# Mutations in an antibody Fv modelled against a VOC family protein

The target was a VOC family protein from Actinomycetota, possibly a single domain of it.

Target sequence: MPEQPATISYIELPATELKDTKSFYTAVFGWSWVDYGPNYAAFAGAGIDGGFNTEATPATPHESGAESSNGPFVLFAANDLGAMERKIRDAGGEIVSGPYAYPGGNRFHFRDPSGNILGVYKSG

Starting Fv, with its heavy chain (HC) and light chain (LC) each numbered sequentially: VH: QVQLVQSGAEVKKPGSSVKVSCKASGYIFRLFQIHWVRQAPGQGLEWMGVITIKNGKTDYNQRFKGRVTITADESTSTAYMELSSLRSEDTAVYYCARANTFSGDADYWGQGTLVTVSS VL: DIVMTQTPLSLSVTPGQPASISCRSSRSLVNSEGVTLLHWYLQKPGQSPQLLIYKVSMRDIGVPDRFSGSGSGTDFTLKISRVEAEDVGVYYCSQSLEYPITFGQGTKLEIK

Computed backbone of the complex, before any changes:
């Protein structure tokens, strides 16, 4: 078989503590987990494989919050941004910007328990 | 559904202590702060202190001069505020409030606990 | 301590008319990340305070869009585009930049 084009197949995010991270992402997105020792937890149910690593440092926004992040944003699709916003806040996350409109739909950005900045969008 | 349910009203004598409880439900308790705010009759809001649940760290309003102690029990999802050496001017409604640990905005408040200090 | 000063302290408004409440802080409320930590609460008669707007302009979920917040640095405004009977109560601004957390004196909104 010919070589297929490479695709994004795994995303790793930093975490300060696995227990809090798993609680947050389970409550907000319903993910399940596999632990690989005390410093790594892999998640499932996100549409792409990934994990959290306590030996990595969370990216810190330099300027006006989520849109000034120094790295790639992970964006989660949702059907109801208001409901997702409430879930994130009730799980201990912080809404750092939005919701606001853009050509692809509407989105907001949030900070998870480890300080990572991520987003939620609804396609328009 | 997020709820903060506080203990019932109390009548206390000057010089005694009161301990108000705040039972939290419907959210991940350890990922938030609990603040205590009081309101004397006909007056505004006065911040007393805070506990960050996950690490037990507290900060207090210095105007209470060490009379306030805030604690929490993760196993019961309950925060407590104890005010000692009560005076008549401590008569107030005492509220607990859940706050975001990053931004400190308080989005859910308990129903309030009236503490009356009278001789 | 950061002093929060509200004006007016009392406001009487005909239903359907706009209302505006000013809040001024004694120091900038911008943190090291560029976030402004100014919040607005409403205490309806006989009720606990409720969050209306956080971080200057972000409405809490369920807060009607006739409420809006604006401002920067030390000067902030809460506006109600069309006052309704349910808006009666005392409005407080608050800062969460530094402990102790401080509130404005409150602005009592009444219906004429």
């Amino acid at each position: 078989m010919p070589e297929q084009p490479a695709t994004i197949s795994y995303i790793e995010l930093p975490a300060t503590e696995l227990k809090d991270t798993k609680s947050f992402y389970t409550a907000v997105f319903g993910w399940s987990w596999v632990d690989y020792g005390p410093n790594y937890a892999a998640f499932a149910g996100a549409g792409i494989d990934g994990g959290f690593n306590t030996e990595a440092t969370p990216a810190t926004p330099h300027e006006s919050g989520a849109e000034s992040s120094n790295g790639p944003f992970v964006l989660f699709a949702a059907n109801d941004l208001g409901a997702m916003e409430r879930k994130i806040r009730d799980a201990g996350g912080e809404i750092v910007s939005g919701p606001y409109a853009y050509p692809g739909g509407n989105r907001f950005h949030f900070r998870d328990p480890s300080g990572n900045i991520l987003g939620v969008y609804k396609s328009g | 559904q997020v709820q903060l349910v506080q203990s019932g009203a109390e009548v206390k004598k000057p010089g005694s202590s009161v301990k108000v409880s705040c039972k939290a439900s419907g959210y991940i308790f350890r990922l938030f702060q609990i603040h205590w705010v009081r309101q004397a009759p006909g007056q505004g809001l006065e911040w007393m202190g805070v506990i960050t649940i996950k690490n037990g760290k507290t900060d207090y309003n210095q105007r209470f001069k060490g009379r306030v102690t805030i604690t929490a029990d993760e196993s019961t999802s309950t925060a407590y505020m104890e005010l000692s050496s009560l005076r008549s001017e401590d008569t107030a409604v005492y509220y607990c409030a859940r706050a975001n640990t990053f931004s400190g905005d308080a989005d859910y408040w308990g129903q309030g606990t009236l503490v009356t200090v009278s001789s | 301590d950061i002093v929060m000063t509200q004006t007016p302290l009392s406001l009487s408004v005909t239903p359907g008319q706009p209302a505006s409440i000013s809040c001024r802080s004694s120091r900038s409320l911008v943190n090291s990340e560029g976030v402004t930590l100014l919040h607005w609460y409403l205490q309806k008669p006989g009720q606990s305070p409720q969050l209306l707007i956080y971080k200057v302009s972000m409405r809490d979920i369920g807060v009607p869009d006739r409420f809006s917040g604006s401002g920067s640095g030390t000067d902030f405004t809460l506006k109600i585009s069309r006052v309704e009977a349910e808006d009666v109560g005392v409005y407080y601004c608050s800062q969460s930049l530094e402990y102790p957390i401080t509130f404005g004196q409150g602005t009592k909104l009444e219906i004429k």

All structures and binding effects described here were predicted by computation, and none was measured.

## 1. HC Y27→R

HC Y27, in CDR-H1, only grazed target D90. With arginine in its place, the design was a predicted binder on a par with the starting Fv, which remained the reference. R27 formed no lasting contact, so a positive charge apparently offered little here despite the nearby aspartate.

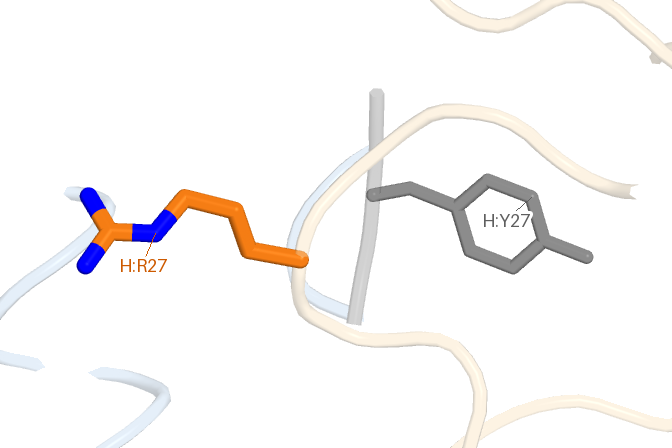
HC Y27→R, with the old binder laid onto the new pose, the old side chain gray and the new one orange; target residues, blue in the close-ups, are too distant to be drawn here. Here and below, any dashes link polar atoms that lie close in one sampled model; some don't hold up in repeat predictions, and the text doesn't count them.

## 2. HC F32→L

HC F32, also in CDR-H1, lay against target D90, A91 and G92, where a helix ends in a loop. Leucine made a far better predicted binder, and this design became the reference.

L32 touched only target G92, but its neighbours engaged more closely. HC Y27 settled against target D90, HC I28 made a backbone-to-backbone hydrogen bond with that residue, and HC L31 reached target A91, although HC R30 lost its salt bridge to target E17. The bulky ring had probably held the loop away from the helix end.

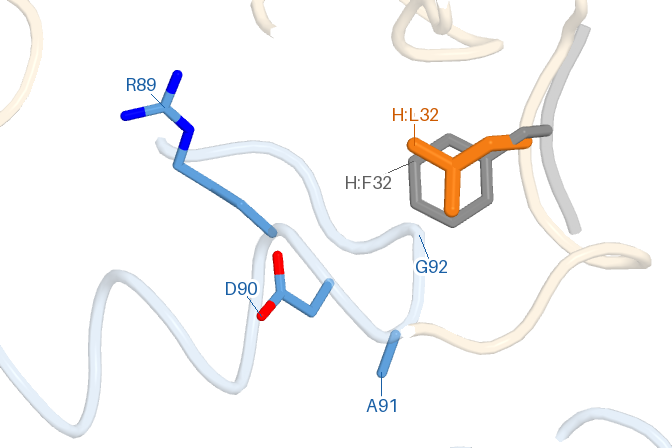
HC F32→L with target R89, D90, A91 and G92.

## 3. LC D60→V

LC D60, in CDR-L2, formed a salt bridge with target R89. Exchanging it for valine left the modelled interface about as good as before, and the reference was kept. V60 had no persistent partner, and HC R98 now lay near the like charge of target R89. The bridge seemed dispensable, perhaps because HC D105 and D107 also paired with that arginine.

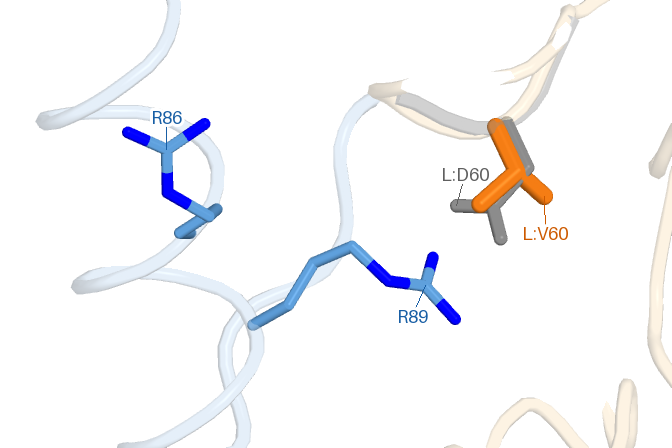
LC D60→V with target R86 and R89.

## 4. LC Y54→F

The framework residue LC Y54 rested against target R89, and phenylalanine removed only its hydroxyl. Predicted binding was essentially unchanged, so the mutation was not retained. The ring now met target I95 instead, while HC N100 gained contact with target E94. The hydroxyl appeared to contribute little.

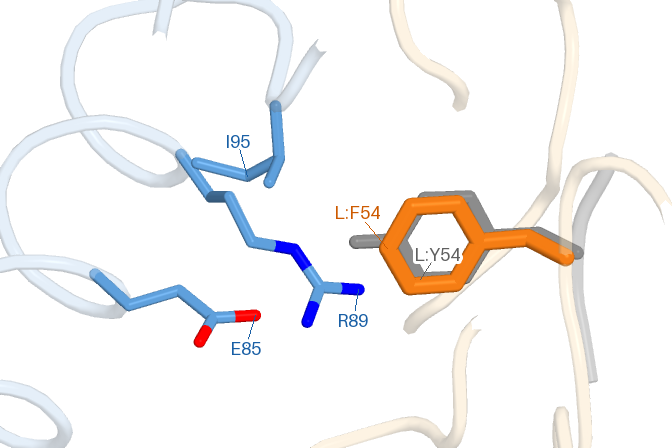
LC Y54→F with target E85, R89 and I95.

## 5. HC D107→N

HC D107, in CDR-H3, lay against target R89 and formed a salt bridge with it. Asparagine, similar in shape but uncharged, gave a far poorer predicted binder and was discarded.

N107 still touched target R89, but without the ion pair. Further away, HC F102 lost contact with target R111 and P113, and LC E33 lost its bridge to target R111. Unlike the charge at LC 60, this one probably helped to position a wider stretch of the interface.

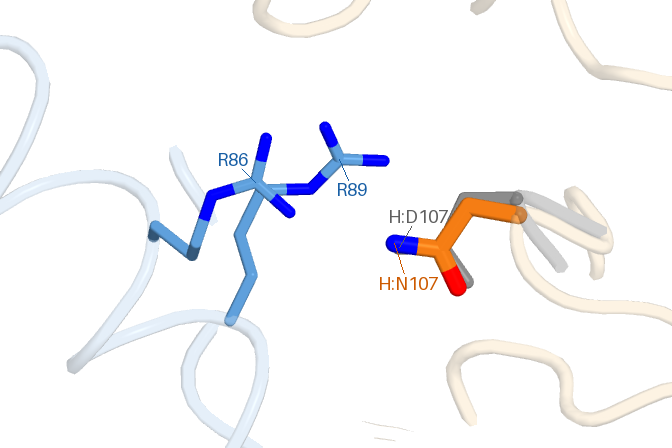
HC D107→N with target R86 and R89.

## 6. HC R98→H

HC R98, at the base of CDR-H3, leaned on target D90 and made a salt bridge to it. With histidine, the modelled interface deteriorated sharply, and the reference stood. The complex could not be placed reliably, leaving the new contacts unknown. Histidine is shorter and mostly neutral, so it was plausibly unable to maintain the pairing.

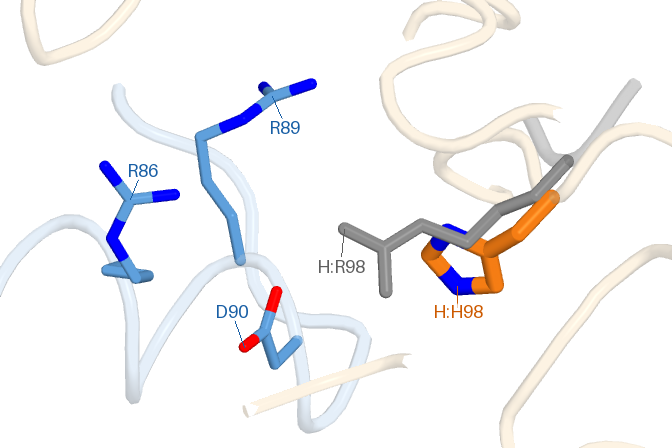
HC R98→H with target R86, R89 and D90.

## 7. HC Y27→W, HC L32→V and LC I61→R

In the reference, HC Y27 touched target D90, HC L32 touched target G92, and LC I61 in CDR-L2 lay against target E85 and R86. Replacing them with tryptophan, valine and arginine produced a much poorer predicted binder, and none of these mutations was kept.

No dependable binding geometry emerged. Arginine might have been repelled by target R86, or the altered side chains might have unsettled CDR-H1, but the effects could not be separated.

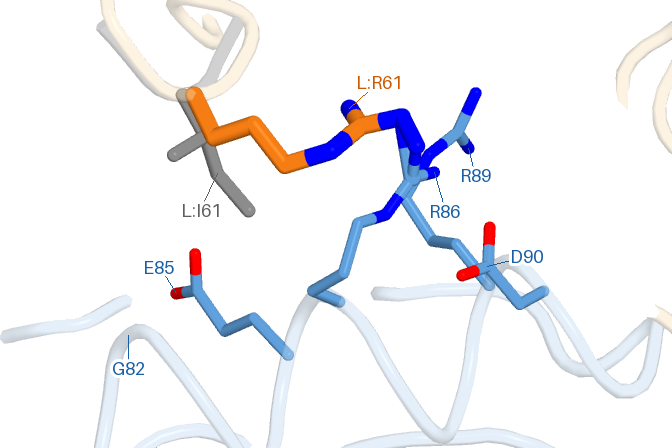
LC I61→R with target G82, E85, R86, R89 and D90.

## 8. HC R30→Y

HC R30, in CDR-H1, formed a salt bridge with target D20 but also sat near the positive charge of target K19. The modelled interface improved with tyrosine, and this design became the reference.

Y30 lay against target K19 and S23 and hydrogen-bonded to target D20 and S23, while HC F102 lost contact with target P113. A neutral ring with a polar tip probably suited this helix of mixed charge, since it removed the repulsion while keeping a link to the aspartate.

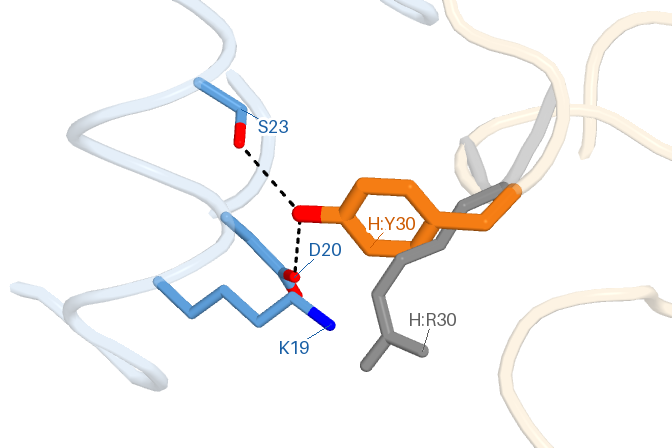
HC R30→Y with target K19, D20 and S23.

## 9. HC R98→M

HC R98, still bridged to target D90, was changed to methionine, which is long and flexible but uncharged. The result was a far poorer predicted binder, and arginine stayed. The model gave no trustworthy pose. Together with the histidine result, this suggested that filling the space was insufficient and that the charged group mattered.

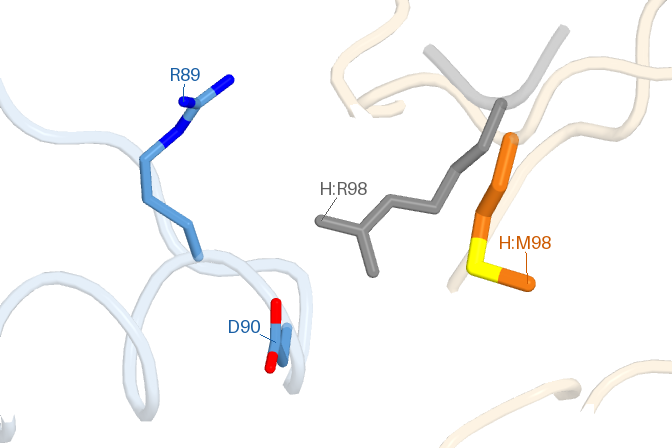
HC R98→M with target R89 and D90.

## 10. HC Y27→Q, HC Y30→F and HC R98→K

These mutations replaced HC Y27 beside target D90, removed the hydroxyl from HC Y30, which hydrogen-bonded to target D20 and S23, and substituted lysine for the HC R98 that paired with target D90. The modelled interface deteriorated greatly, leaving the reference in place.

The pose was too uncertain to assign contacts. Lysine preserves charge but lacks arginine's reach and hydrogen-bonding geometry, and phenylalanine cannot make tyrosine's hydroxyl bonds. Either could have contributed, as could the glutamine.

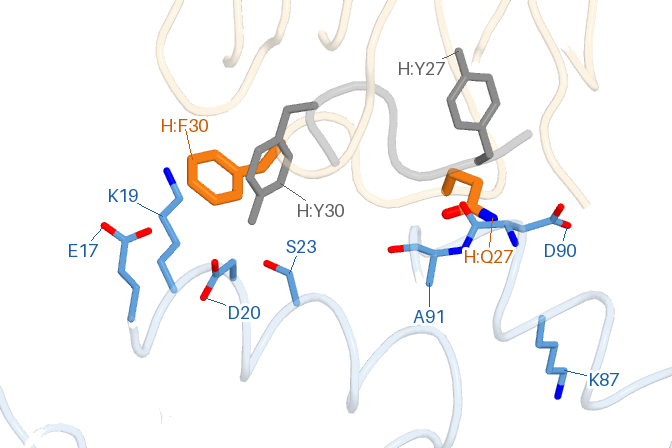
HC Y30→F and HC Y27→Q with target E17, K19, D20, S23, K87, D90 and A91.

## 11. HC G26→S, HC Y30→A and HC L32→I

Within CDR-H1, HC G26 brushed target D90, HC Y30 engaged target K19, D20 and S23, and HC L32 met target G92. The design carrying serine, alanine and isoleucine at these positions was a much poorer predicted binder and was set aside.

Its placement on the target was unresolved. Loss of the tyrosine ring was a plausible cause, although replacing a flexible glycine or introducing a β-branched residue could also have distorted the loop.

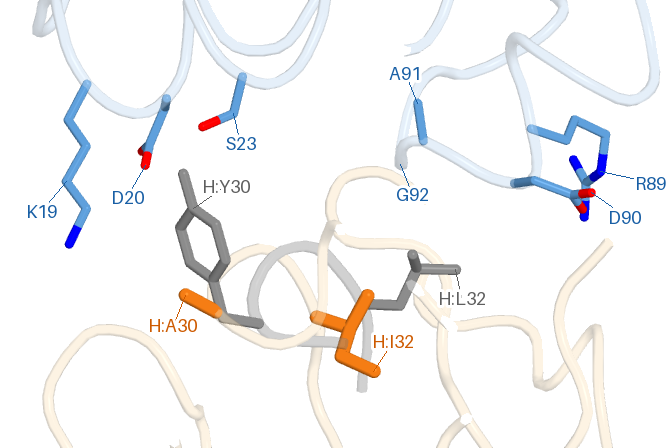
HC Y30→A and HC L32→I with target K19, D20, S23, R89, D90, A91 and G92.

## 12. HC T101→P

HC T101, in CDR-H3, had no consistent contact with the target. With proline, the design was neither a better nor a poorer predicted binder to any clear degree, and the reference was unchanged. P101 touched target G92, HC I28 reached target A27, and HC F102 regained target P113. The loop evidently tolerated proline, but the added contacts brought no clear benefit.

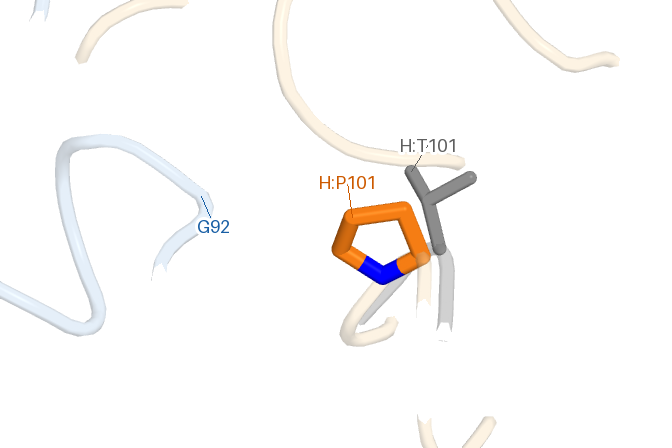
HC T101→P with target G92.

## 13. HC Y30→V

HC Y30, which contacted target K19, D20 and S23, was replaced by valine alone. The modelled interface deteriorated markedly, and tyrosine was retained. V30 had no stable contact with the target, a loss that a new contact between HC I28 and target A27 did not offset. Arginine and tyrosine had both reached the helix with polar groups, whereas valine was probably too short and had none to offer.

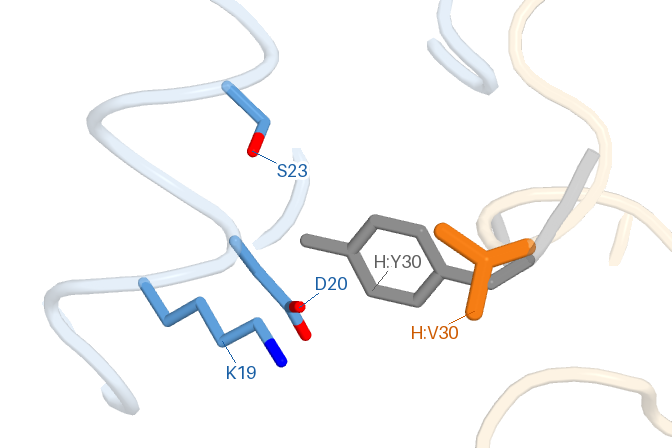
HC Y30→V with target K19, D20 and S23.

## 14. HC D107→Y

Tyrosine was introduced in place of HC D107, a salt-bridge partner of target R89. This gave a far poorer predicted binder, which was not carried forward. No reliable arrangement of the complex was found. Since the similarly sized asparagine had also fared badly, loss of the negative charge was the simplest shared explanation, with bulk a possible further penalty.

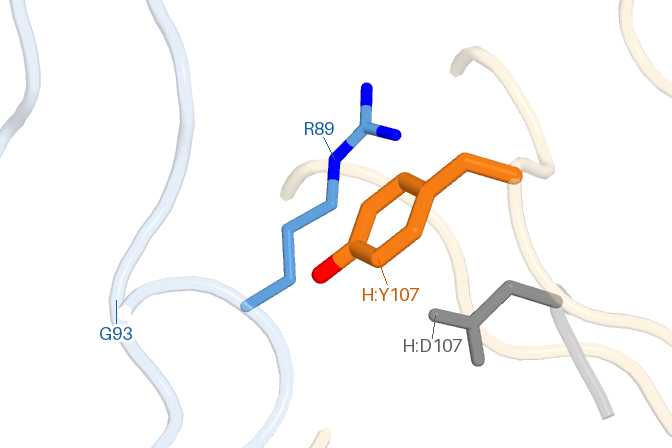
HC D107→Y with target R89 and G93.

## 15. HC Y27→N, HC L31→K and LC E33→M

HC Y27 touched target D90, HC L31 lay against target D20 and A91, and LC E33 in CDR-L1 formed a salt bridge with target R111. When they became asparagine, lysine and methionine, the modelled interface deteriorated severely, and the reference held.

The new contacts could not be determined with confidence. Methionine necessarily gave up the ion pair, and lysine may have been too long for position 31, but no single mutation could be blamed.

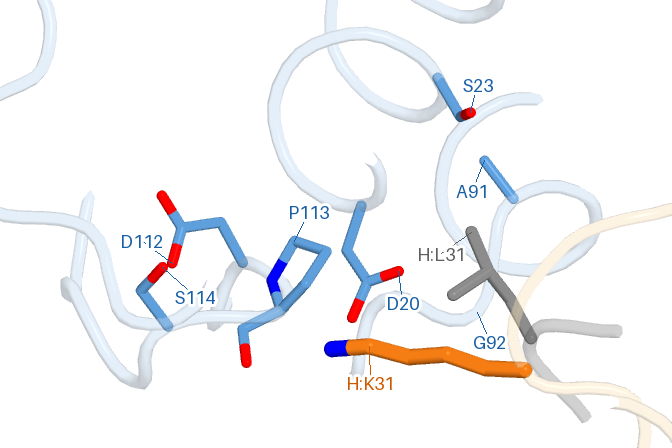
HC L31→K, with the variant laid onto the earlier design's pose, beside target D20, S23, A91, G92, D112, P113 and S114.

## 16. HC L31→N, HC T101→P and LC V35→T

HC L31 sat against target D20 and A91, while neither HC T101 nor LC V35, in CDR-L1, had a regular partner on the target. The combination of asparagine, proline and threonine was a better predicted binder and became the reference.

N31 preserved leucine's contacts and added hydrogen bonds to target S23 and to the backbone of target D20 and A91. P101 only skimmed target G92, and T35 remained out of steady contact. HC I28 reached target A27. HC Y30 shifted to touch and hydrogen-bond with target E17, giving up target S23 and its hydrogen bond to target D20.

Asparagine was the likeliest source of the gain, since it offered polar bonding at about leucine's size and proline alone had made little difference. It was not tested alone, however, so its share remained uncertain.

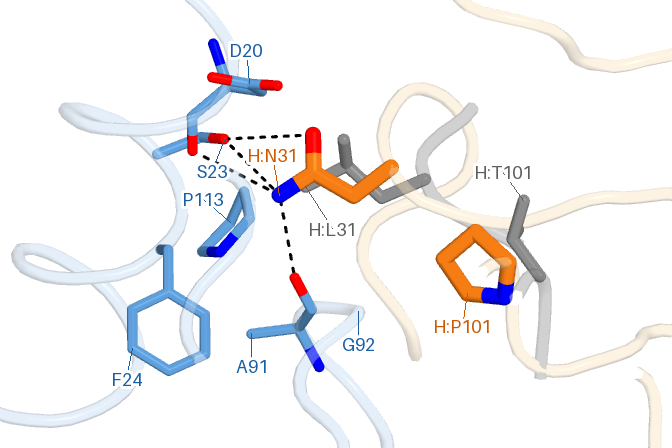
HC L31→N and HC T101→P with target D20, S23, F24, A91, G92 and P113.

## 17. HC N31→Q

HC N31 linked target D20, S23 and A91 through hydrogen bonds. Glutamine, which carries the same amide one carbon further out, made a far poorer predicted binder, so asparagine was kept.

Q31 retained the bond to the backbone of target D20 and still touched target A91, but lost the hydrogen bonds to target S23 and A91. HC Y30 left target E17 and no longer lay flush against target D20, instead hydrogen-bonding to D20 and the K19 backbone and touching S23. The site probably favored the shorter length shared by leucine and asparagine.

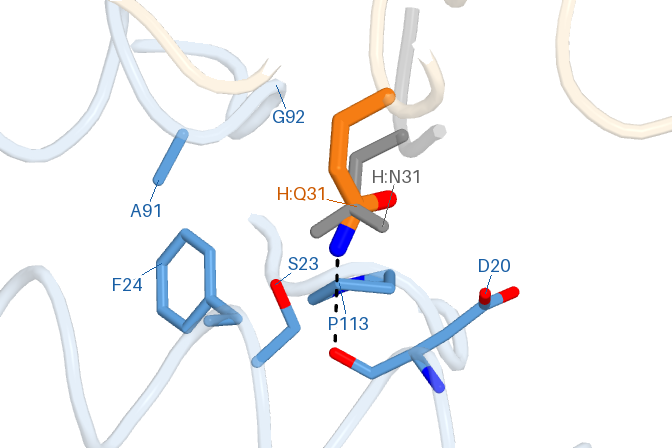
HC N31→Q with target D20, S23, F24, A91, G92 and P113.

## The resulting Fv and the target's preferences

Design 16 was the best overall, carrying HC R30→Y, L31→N, F32→L and T101→P, together with LC V35→T. It was a far better predicted binder than the starting Fv, and its interface was modelled with confidence.

Final sequence: VH: QVQLVQSGAEVKKPGSSVKVSCKASGYIFYNLQIHWVRQAPGQGLEWMGVITIKNGKTDYNQRFKGRVTITADESTSTAYMELSSLRSEDTAVYYCARANPFSGDADYWGQGTLVTVSS VL: DIVMTQTPLSLSVTPGQPASISCRSSRSLVNSEGTTLLHWYLQKPGQSPQLLIYKVSMRDIGVPDRFSGSGSGTDFTLKISRVEAEDVGVYYCSQSLEYPITFGQGTKLEIK

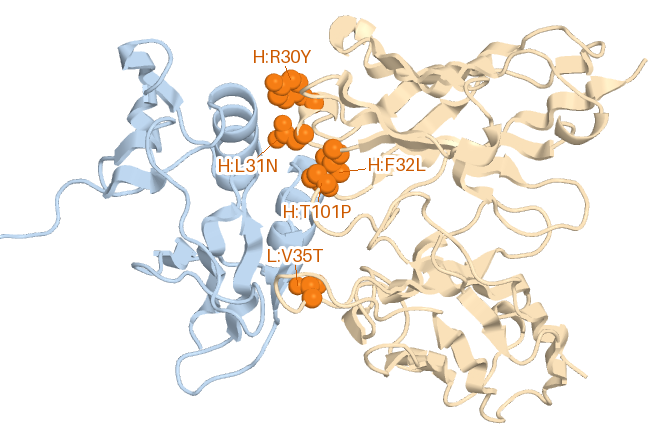
The whole final complex, with the target pale blue, the binder pale orange and the side chains that differ from the start shown as orange spheres.

The predictions favored complementary charges at the end of the target helix bearing R89 and D90, with arginine at HC 98 facing D90 and aspartate at HC 107 facing R89. Every design that altered either position was a much poorer predicted binder. By contrast, the LC D60 salt bridge and the LC Y54 hydroxyl could each be spared.

In CDR-H1, the predictions favored a long, neutral side chain with a polar tip at HC 30, where tyrosine lay along target E17, K19 and D20. They favored a short amide at HC 31 between target D20, S23 and A91, and leucine over phenylalanine at HC 32 beside target G92. The rest of the interface included HC F102 against target E94 and R111 to P113, and salt bridges from HC K54, LC E33 and LC K55 to target D20, R111 and E94, respectively, although none of these residues was varied alone.

On this computed evidence, a binder should avoid neutralizing HC 98 or 107, placing a short nonpolar residue at HC 30, lengthening the amide at HC 31, or crowding the helix end with a ring at HC 32.